Q: The target is a bacterial ribosomal-protein-S5p-alanine acetyltransferase: MKLETERMILRPWAETDAADLYEVAKDDRVGPIAGWPPHSCAEESADIIRTVFNLDEVYATELKANGRAVGCIGILIGENSNFDISQREGEIAYWIGVPYQGQGLIPEAVREVMRHAFETLELDALWCGYFENNEQSHRAQAKCGFRHHHTEENKFNQFLNDYRTEHISRITREEWLAQQ

The starting antibody Fv, numbered sequentially along each chain, is: VH: QVQLQESGPGLVKPSETLSLTCTVSGGSISSNNYFWGWIRQPPGKGLEWIGSIDFKGVAFYNPSLKSRVTISVDTSKNQFSLKMNSMTAADTAVYYCARAYLKFSISLVYVAGNYFQYWGQGTLVTVSS VL: QSALTQPPSVSGAPGQRVAISCTGSSANSGAIYSVHWYQQLPRTAPKLLIYGSSLRPSGVPDRFSGSQSGTSASLVITGLQPEDEADYFCQSSGKSPFSGVFGTGTKVTVL

This is the structural model for those sequences.
Amino acid sequence: MKLETERMILRPWAETDAADLYEVAKDDRVGPIAGWPPHSCAEESADIIRTVFNLDEVYATELKANGRAVGCIGILIGENSNFDISQREGEIAYWIGVPYQGQGLIPEAVREVMRHAFETLELDALWCGYFENNEQSHRAQAKCGFRHHHTEENKFNQFLNDYRTEHISRITREEWLAQQ
Amino acid sequence: QVQLQESGPGLVKPSETLSLTCTVSGGSISSNNYFWGWIRQPPGKGLEWIGSIDFKGVAFYNPSLKSRVTISVDTSKNQFSLKMNSMTAADTAVYYCARAYLKFSISLVYVAGNYFQYWGQGTLVTVSS
Amino acid sequence: QSALTQPPSVSGAPGQRVAISCTGSSANSGAIYSVHWYQQLPRTAPKLLIYGSSLRPSGVPDRFSGSQSGTSASLVITGLQPEDEADYFCQSSGKSPFSGVFGTGTKVTVL
């Protein structure tokens, strides 16, 4: 499946994207704020594409201006989600490379993915989380209509061996439709 | 309850190829949250990871064994398999199949990590002439 | 070239506390994500004892605990019982989350 925004093409990841993925994912300012370690080499990035990103509704964000994959966005439905949600609900998750942050690209991608989730996939609700102190993600979620639902404290992150507080937001199909 | 059972020959001649199959019951092999692994243990020694595979056929191998090992998956039979070429006496071991839980999220990449929750009973493979 | 080093053996009397270390080797530069622990009773398959460095699966007694600091992890058994006499293995993913690296193993003897 391929989606399109003003500045981006949202498309399935391909193994040929491994170099682009590594270039942005090796930066320790991208993964660790979201709870995962930087990629150590392009071969690891290719492994991530073949496994982690090889799911329905997981997209590379290809920037139209340069044709490069610069970030990731997806809908994790039901059991694929980090959250305890039904098969009629999805978790939106995303990240973008440092050079591309602060340009409104994430809210632009999130709005199109939300339209796809509610109109095409007919999901009942969407969920999104951000770790404590990630104010940029908090504001992006609020701009897209997500409302705070609850907070999960002391979540163990085994990949970075730390504990995190995650704020969980939700938007129902009804709430989304009322905003259109 | 998920159960795993190894099957295959207990005796292999030197230089021949070992072929083992693991049959999964009580659950599906087709799941994004699991990798299917082979681990061996020579008599009186420790555990050695051989390799793992997901249901999509993406395989990872112990570098020391990679040149002679192939792991494959058959989702229609709910099975995964190990082939190991050029067997020697040093390859005599109990061979286990196991299911690893490894859950990913695109925002976290690794939510829960790569631990083997369910194991088969193991099958002894002796390499002898 | 083991990436994870454990003491070959530890021992204790019933009721005592024993600890088993698991340390990253120079071959893996001590790069361990989280550490998992397995108990192997004689002539049986390994059994998952601790995952995610400190979490217990259902059915594992709370006298087993795990912890991790940097490149080192520890399994602690308090209130040692005769049935705890077994081999114990740590395991980590090493540099790749998809690979498995087992420790050298520790025999626990109950005196």

A: Every structure and binding outcome discussed here is a computational prediction, not a measurement.

Q: What does heavy-chain F104I + light-chain H36I do? F104, in CDR-H3, rests on target V52, while H36 grazes target Q158.

A: This candidate is a poorer predicted binder than the start. I104 reaches target V52, L55 and L76, but I36 has no stable contact, and heavy-chain K103 loses its hydrogen bond to the target E79 backbone. The extra hydrophobic contacts apparently do not compensate, though either mutation could be responsible.

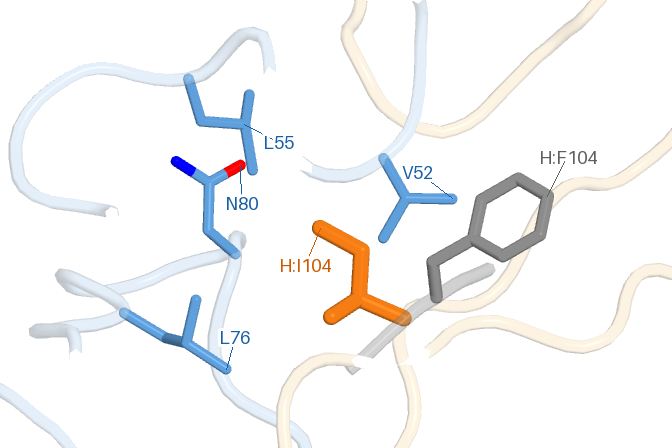
Heavy-chain F104I near target V52, L55 and L76, with the old side chain gray, the new one orange and target residues blue. Each close-up shows one of several predicted models, with close polar atoms joined by dashes; only those that persist from model to model count as bonds in the text.

Q: And heavy-chain K103Q + F104T? K103 hydrogen-bonds to the backbone of target E79 and S81, and F104 touches target V52.

A: The pair is predicted to be neutral, so the start remains the running best. Q103 bonds to target Q158 instead, T104 still meets V52, and heavy-chain N32 gains a hydrogen bond to target N80. The exchanged polar contacts may roughly balance.

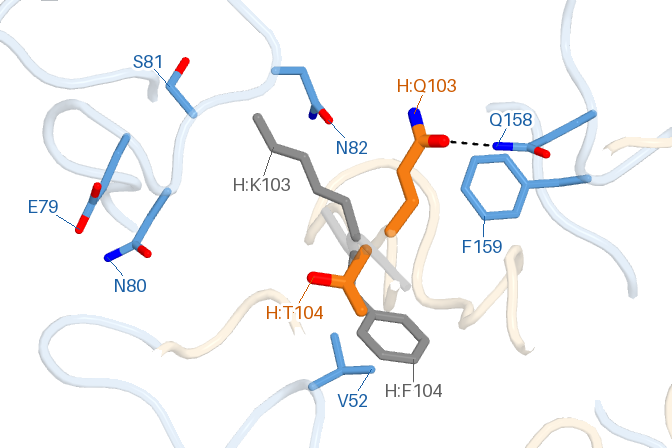
Heavy-chain K103Q + F104T with target V52, E79, S81 and Q158.

Q: Heavy-chain N32, in CDR-H1, lies against target L55. How does N32H fare?

A: It outperforms the start in silico and becomes the running best. H32 still touches L55, and its ring may cover that leucine better. Heavy-chain K103 also trades its backbone partners for a hydrogen bond to target N82 and contacts with Q158 and F159, so the benefit could be indirect.

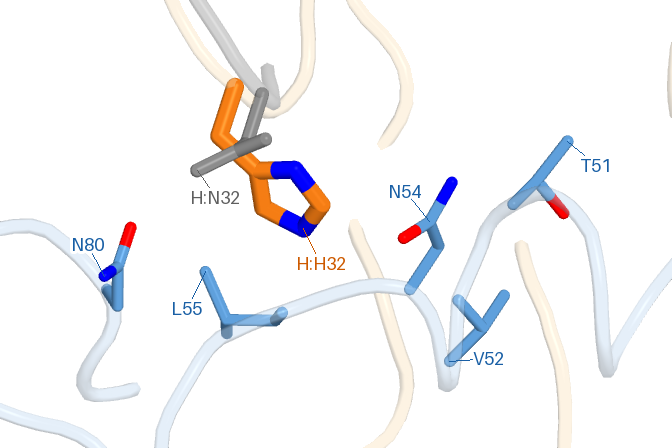
Heavy-chain N32H beside target N54 and L55.

Q: What about heavy-chain K56L + Y110R? K56, in CDR-H2, hydrogen-bonds to target N54. Y110, in CDR-H3, lies against target P37, H39 and E44, and hydrogen-bonds to E44.

A: This is a much poorer predicted binder than the running best. L56 touches N54, but its hydrocarbon side chain cannot hydrogen-bond. R110 finds no lasting partner, despite the acidic E44 nearby. Both losses plausibly contribute.

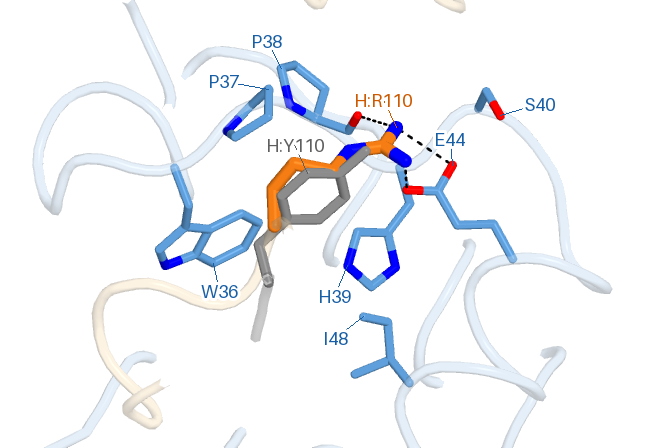
Heavy-chain Y110R near target P37, H39 and E44.

Q: Light-chain G52, in CDR-L2, only brushes target F156. What happens with G52K?

A: It is predicted to be deleterious. K52 forms no consistent target contact, while heavy-chain V109 loses its hold on target H39, and heavy-chain K103 its bond to N82. Replacing glycine with a long, charged residue may shift the fit, but the contacts do not show how.

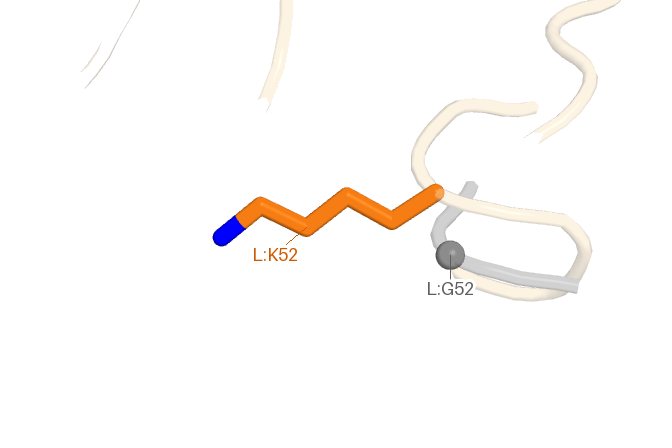
Light-chain G52K, with no target residue close enough to be drawn.

Q: How about heavy-chain L108S + light-chain I32R? L108 sits in a largely hydrophobic target pocket including F53, V58, L76 and A93. The I32 backbone hydrogen-bonds to target N161.

A: The candidate is about level in silico, and is not kept. S108 lies outside that pocket, against target W36 and F159, with a backbone hydrogen bond to W36. R32 forms a salt bridge with target E44. These polar contacts may offset the lost leucine packing.

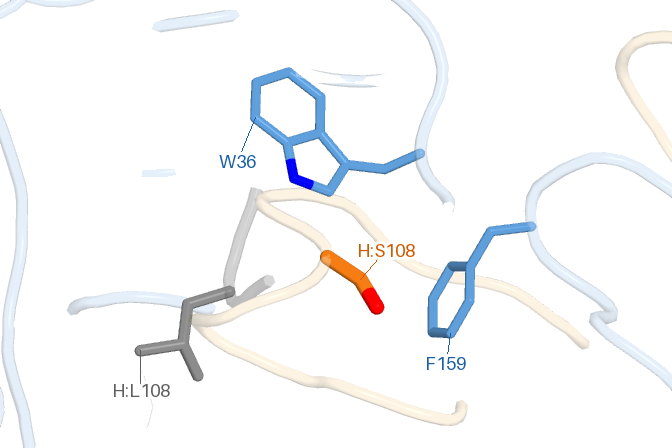
Heavy-chain L108S with target W36 and F159, the old binder laid onto the new pose.

Q: Heavy-chain S105 touches target F159, and light-chain F98, in CDR-L3, lies on target helix residues D47, I48 and T51. What comes of heavy-chain S105F + light-chain F98Y?

A: It underperforms badly in silico, and the antibody cannot be reliably placed on the target. The bulky F105 could crowd the interface, or the added hydroxyl of Y98 could fit poorly against the helix. There are no dependable contacts to distinguish these explanations.

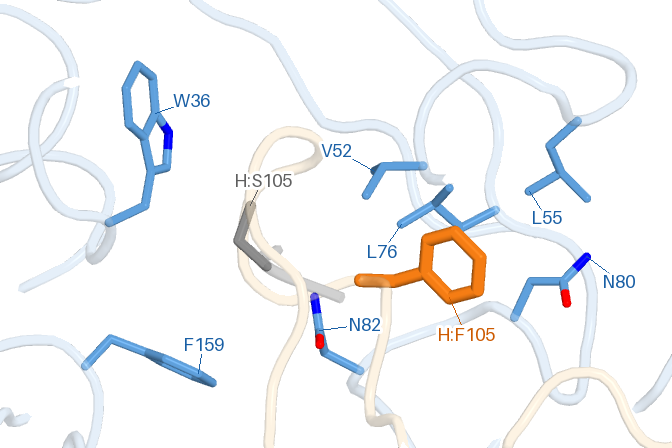
Heavy-chain S105F with target residues including N82 and F159.

Q: And heavy-chain G113E + light-chain F98L? G113 makes only slight contact with target Q158, and F98 covers that same helix patch.

A: The pair is predicted to be strongly deleterious, again leaving the binding mode uncertain. Leucine lacks the flat ring of F98, while glutamate adds bulk and charge where CDR-H3 had a flexible glycine. Either might disrupt the fit.

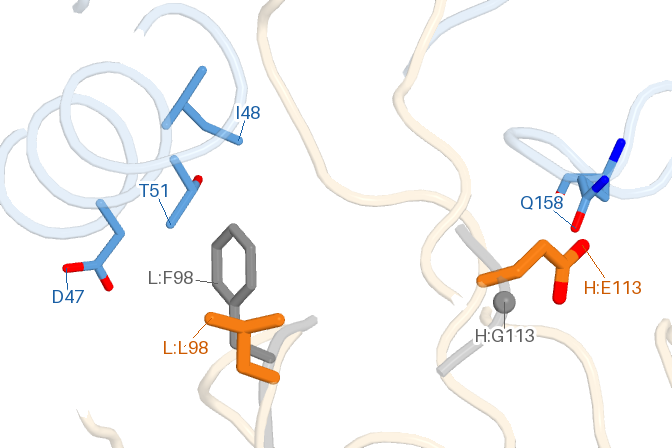
Light-chain F98L + heavy-chain G113E, laid onto the earlier design's pose, with target D47, I48, T51 and Q158.

Q: What does heavy-chain S107A + V109A do? S107 touches target W36 and hydrogen-bonds to A34 and W95. V109 contacts target W36, H39, F53 and W95, with a backbone hydrogen bond to H39.

A: This is a better predicted binder, and both mutations join heavy-chain N32H in the running best. The A107 backbone hydrogen-bonds to W36. A109 keeps the H39 bond and still touches W36, F53 and W95. Smaller side chains may let the loop settle among these aromatics, although neither mutation is tested alone.

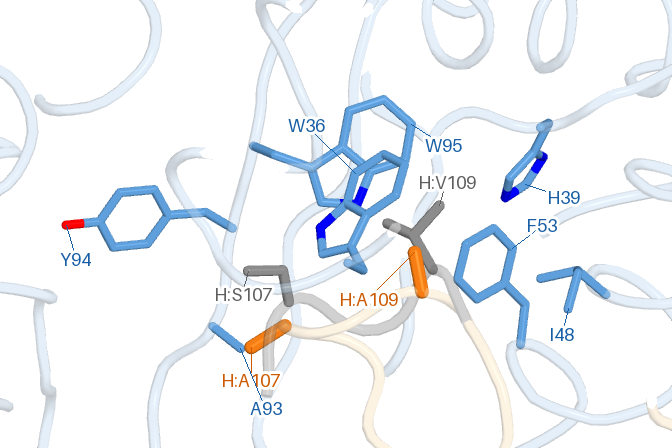
Heavy-chain S107A + V109A among target W36, H39, F53 and W95.

Q: Heavy-chain V58 rests on target R50 and T51, and light-chain F98 on target D47, I48 and T51. How does heavy-chain V58E + light-chain F98Y fare?

A: It is a far poorer predicted binder, with no trustworthy placement, even though glutamate could in principle pair with R50. Every candidate so far that replaces F98 loses a reliable pose, which suggests that phenylalanine matters, but each also carries another mutation.

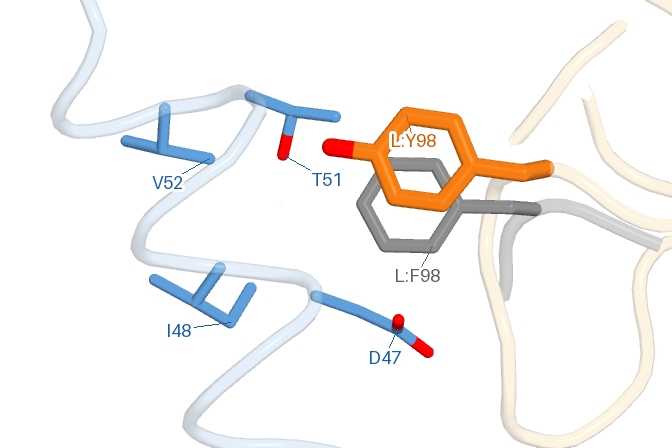
Light-chain F98Y, laid onto the earlier design's pose, with target D47, I48 and T51.

Q: What about heavy-chain F60I + K103S? F60, in CDR-H2, covers target D47 and T51, and K103 now leans on target F159.

A: It underperforms the running best by a wide margin in silico. I60 touches only D47, heavy-chain V58 also loses T51, and S103 hydrogen-bonds to target Q158. Reduced coverage of the helix is a likely cause, since the earlier candidate with heavy-chain K103Q held level.

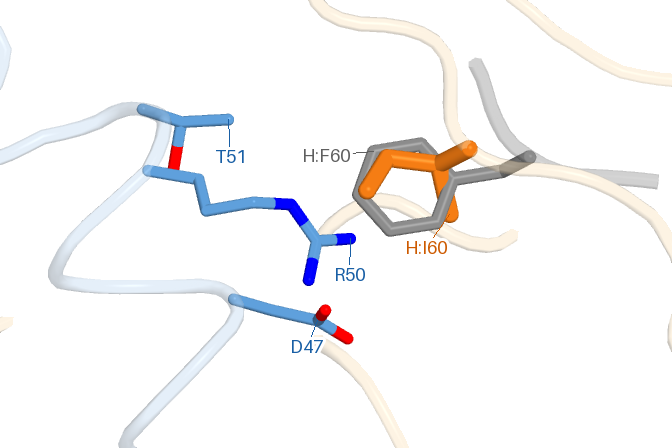
Heavy-chain F60I beside target D47, R50 and T51.

Q: And heavy-chain K103E alone, changing the lysine that touches target F159?

A: It is predicted to be neutral and is not carried forward. E103 hydrogen-bonds to target Q158, as glutamine and serine did. Tolerance of a charge reversal suggests that the positive charge matters little here, and points further toward F60I in the previous candidate.

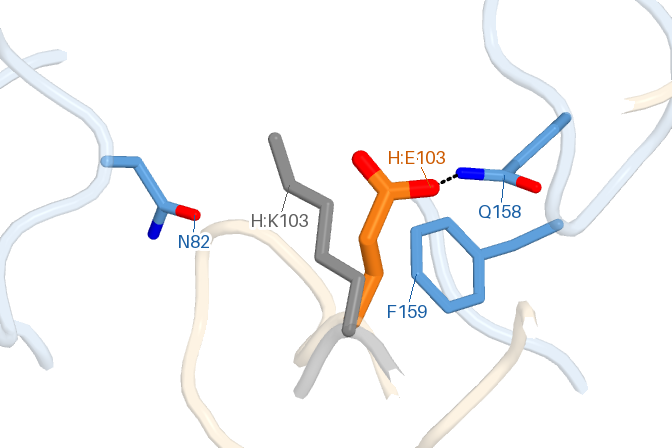
Heavy-chain K103E near target N82, Q158 and F159.

Q: In the running best, heavy-chain L108 now touches target G35, W36 and F159, while light-chain N28 hydrogen-bonds to target S40 and E44. What does heavy-chain L108T + light-chain N28Y give?

A: Predicted binding is about unchanged, so the running best stands. T108 keeps W36 and F159 and adds a backbone hydrogen bond to W36. Y28 rests on S40 without either hydrogen bond. Gains elsewhere, including a bond from the heavy-chain I106 backbone to target W95, may compensate.

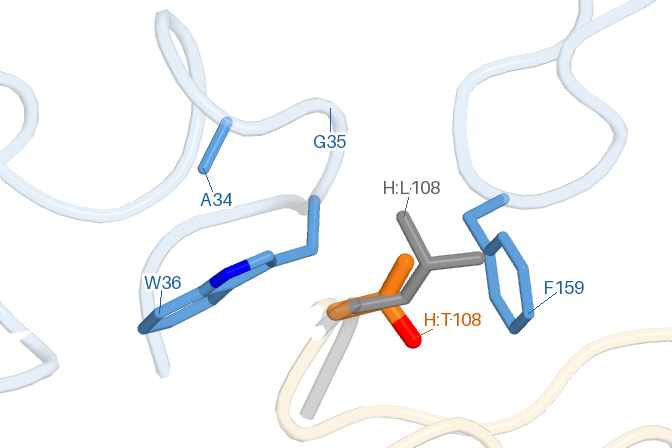
Heavy-chain L108T near target G35, W36 and F159.

Q: How about heavy-chain I106V + Y110Q? I106 contacts target V58, C72 and L76. Y110 lies against target P37, H39 and E44, hydrogen-bonding to E44.

A: The pair is predicted to be beneficial and enters the running best. V106 nestles among target F53, V58, L76 and A93, and its backbone bonds to W95. Q110 keeps the E44 bond and adds one to the P37 backbone. The shorter valine may seat better in the pocket while the amide suits its polar neighbors, but their contributions cannot be separated.

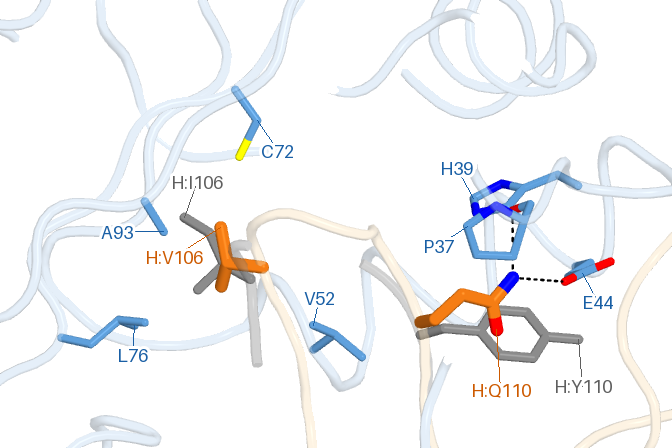
Heavy-chain I106V + Y110Q with target P37, E44, L76 and A93.

Q: What happens with heavy-chain Q110L + light-chain N28T? Q110 hydrogen-bonds to target P37 and E44, and N28 to target S40 and E44.

A: This is a much poorer predicted binder. L110 touches P37 and target F159 without hydrogen-bonding, and T28 has no persistent contact. The earlier candidate with light-chain N28Y gave up the N28 bonds and held level, so the damage may come from Q110L or from removing both partners of E44 together.

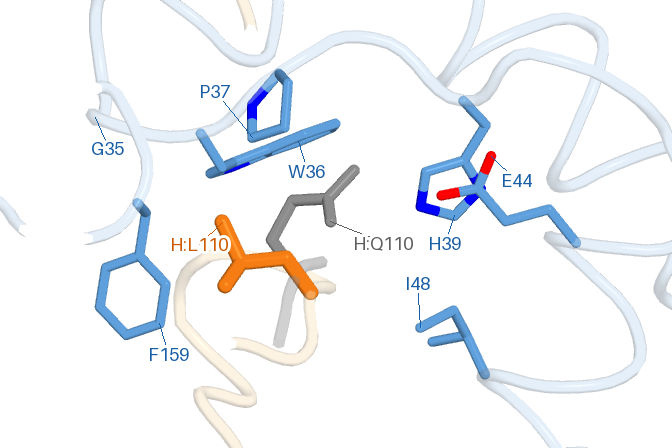
Heavy-chain Q110L near target P37, E44 and F159.

Q: Which design is best overall?

A: The one carrying heavy-chain N32H + I106V + S107A + V109A + Y110Q, a far better predicted binder than the start, with a confidently modelled interface. Its sequence is: VH: QVQLQESGPGLVKPSETLSLTCTVSGGSISSHNYFWGWIRQPPGKGLEWIGSIDFKGVAFYNPSLKSRVTISVDTSKNQFSLKMNSMTAADTAVYYCARAYLKFSVALAQVAGNYFQYWGQGTLVTVSS VL: QSALTQPPSVSGAPGQRVAISCTGSSANSGAIYSVHWYQQLPRTAPKLLIYGSSLRPSGVPDRFSGSQSGTSASLVITGLQPEDEADYFCQSSGKSPFSGVFGTGTKVTVL

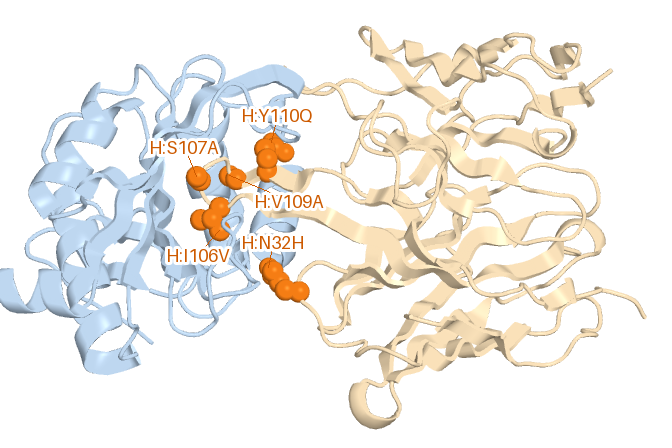
The final complex, with the target pale blue, the binder pale orange and side chains that differ from the start as orange spheres.

Q: What does this target want from a binder?

A: The predictions favor a CDR-H3 with compact hydrophobic side chains: valine at heavy-chain 106 in the target pocket around F53, V58, L76 and A93, and alanines at 107 and 109 near target W36. The loop's backbone supplies hydrogen bonds to target W36, H39 and W95.

They also favor phenylalanines at heavy-chain 60 and light-chain 98 over target D47 and T51, histidine at heavy-chain 32 against target L55, and hydrogen-bonding side chains at heavy-chain 56 for target N54 and heavy-chain 110 for target P37 and E44. Heavy-chain 103 and 108 appear more tolerant.

They argue against lysine at light-chain 52, replacing either of those phenylalanines, and putting leucine at heavy-chain 56 or 110. Apart from the lysine, these cautions come from paired mutations and remain inferences.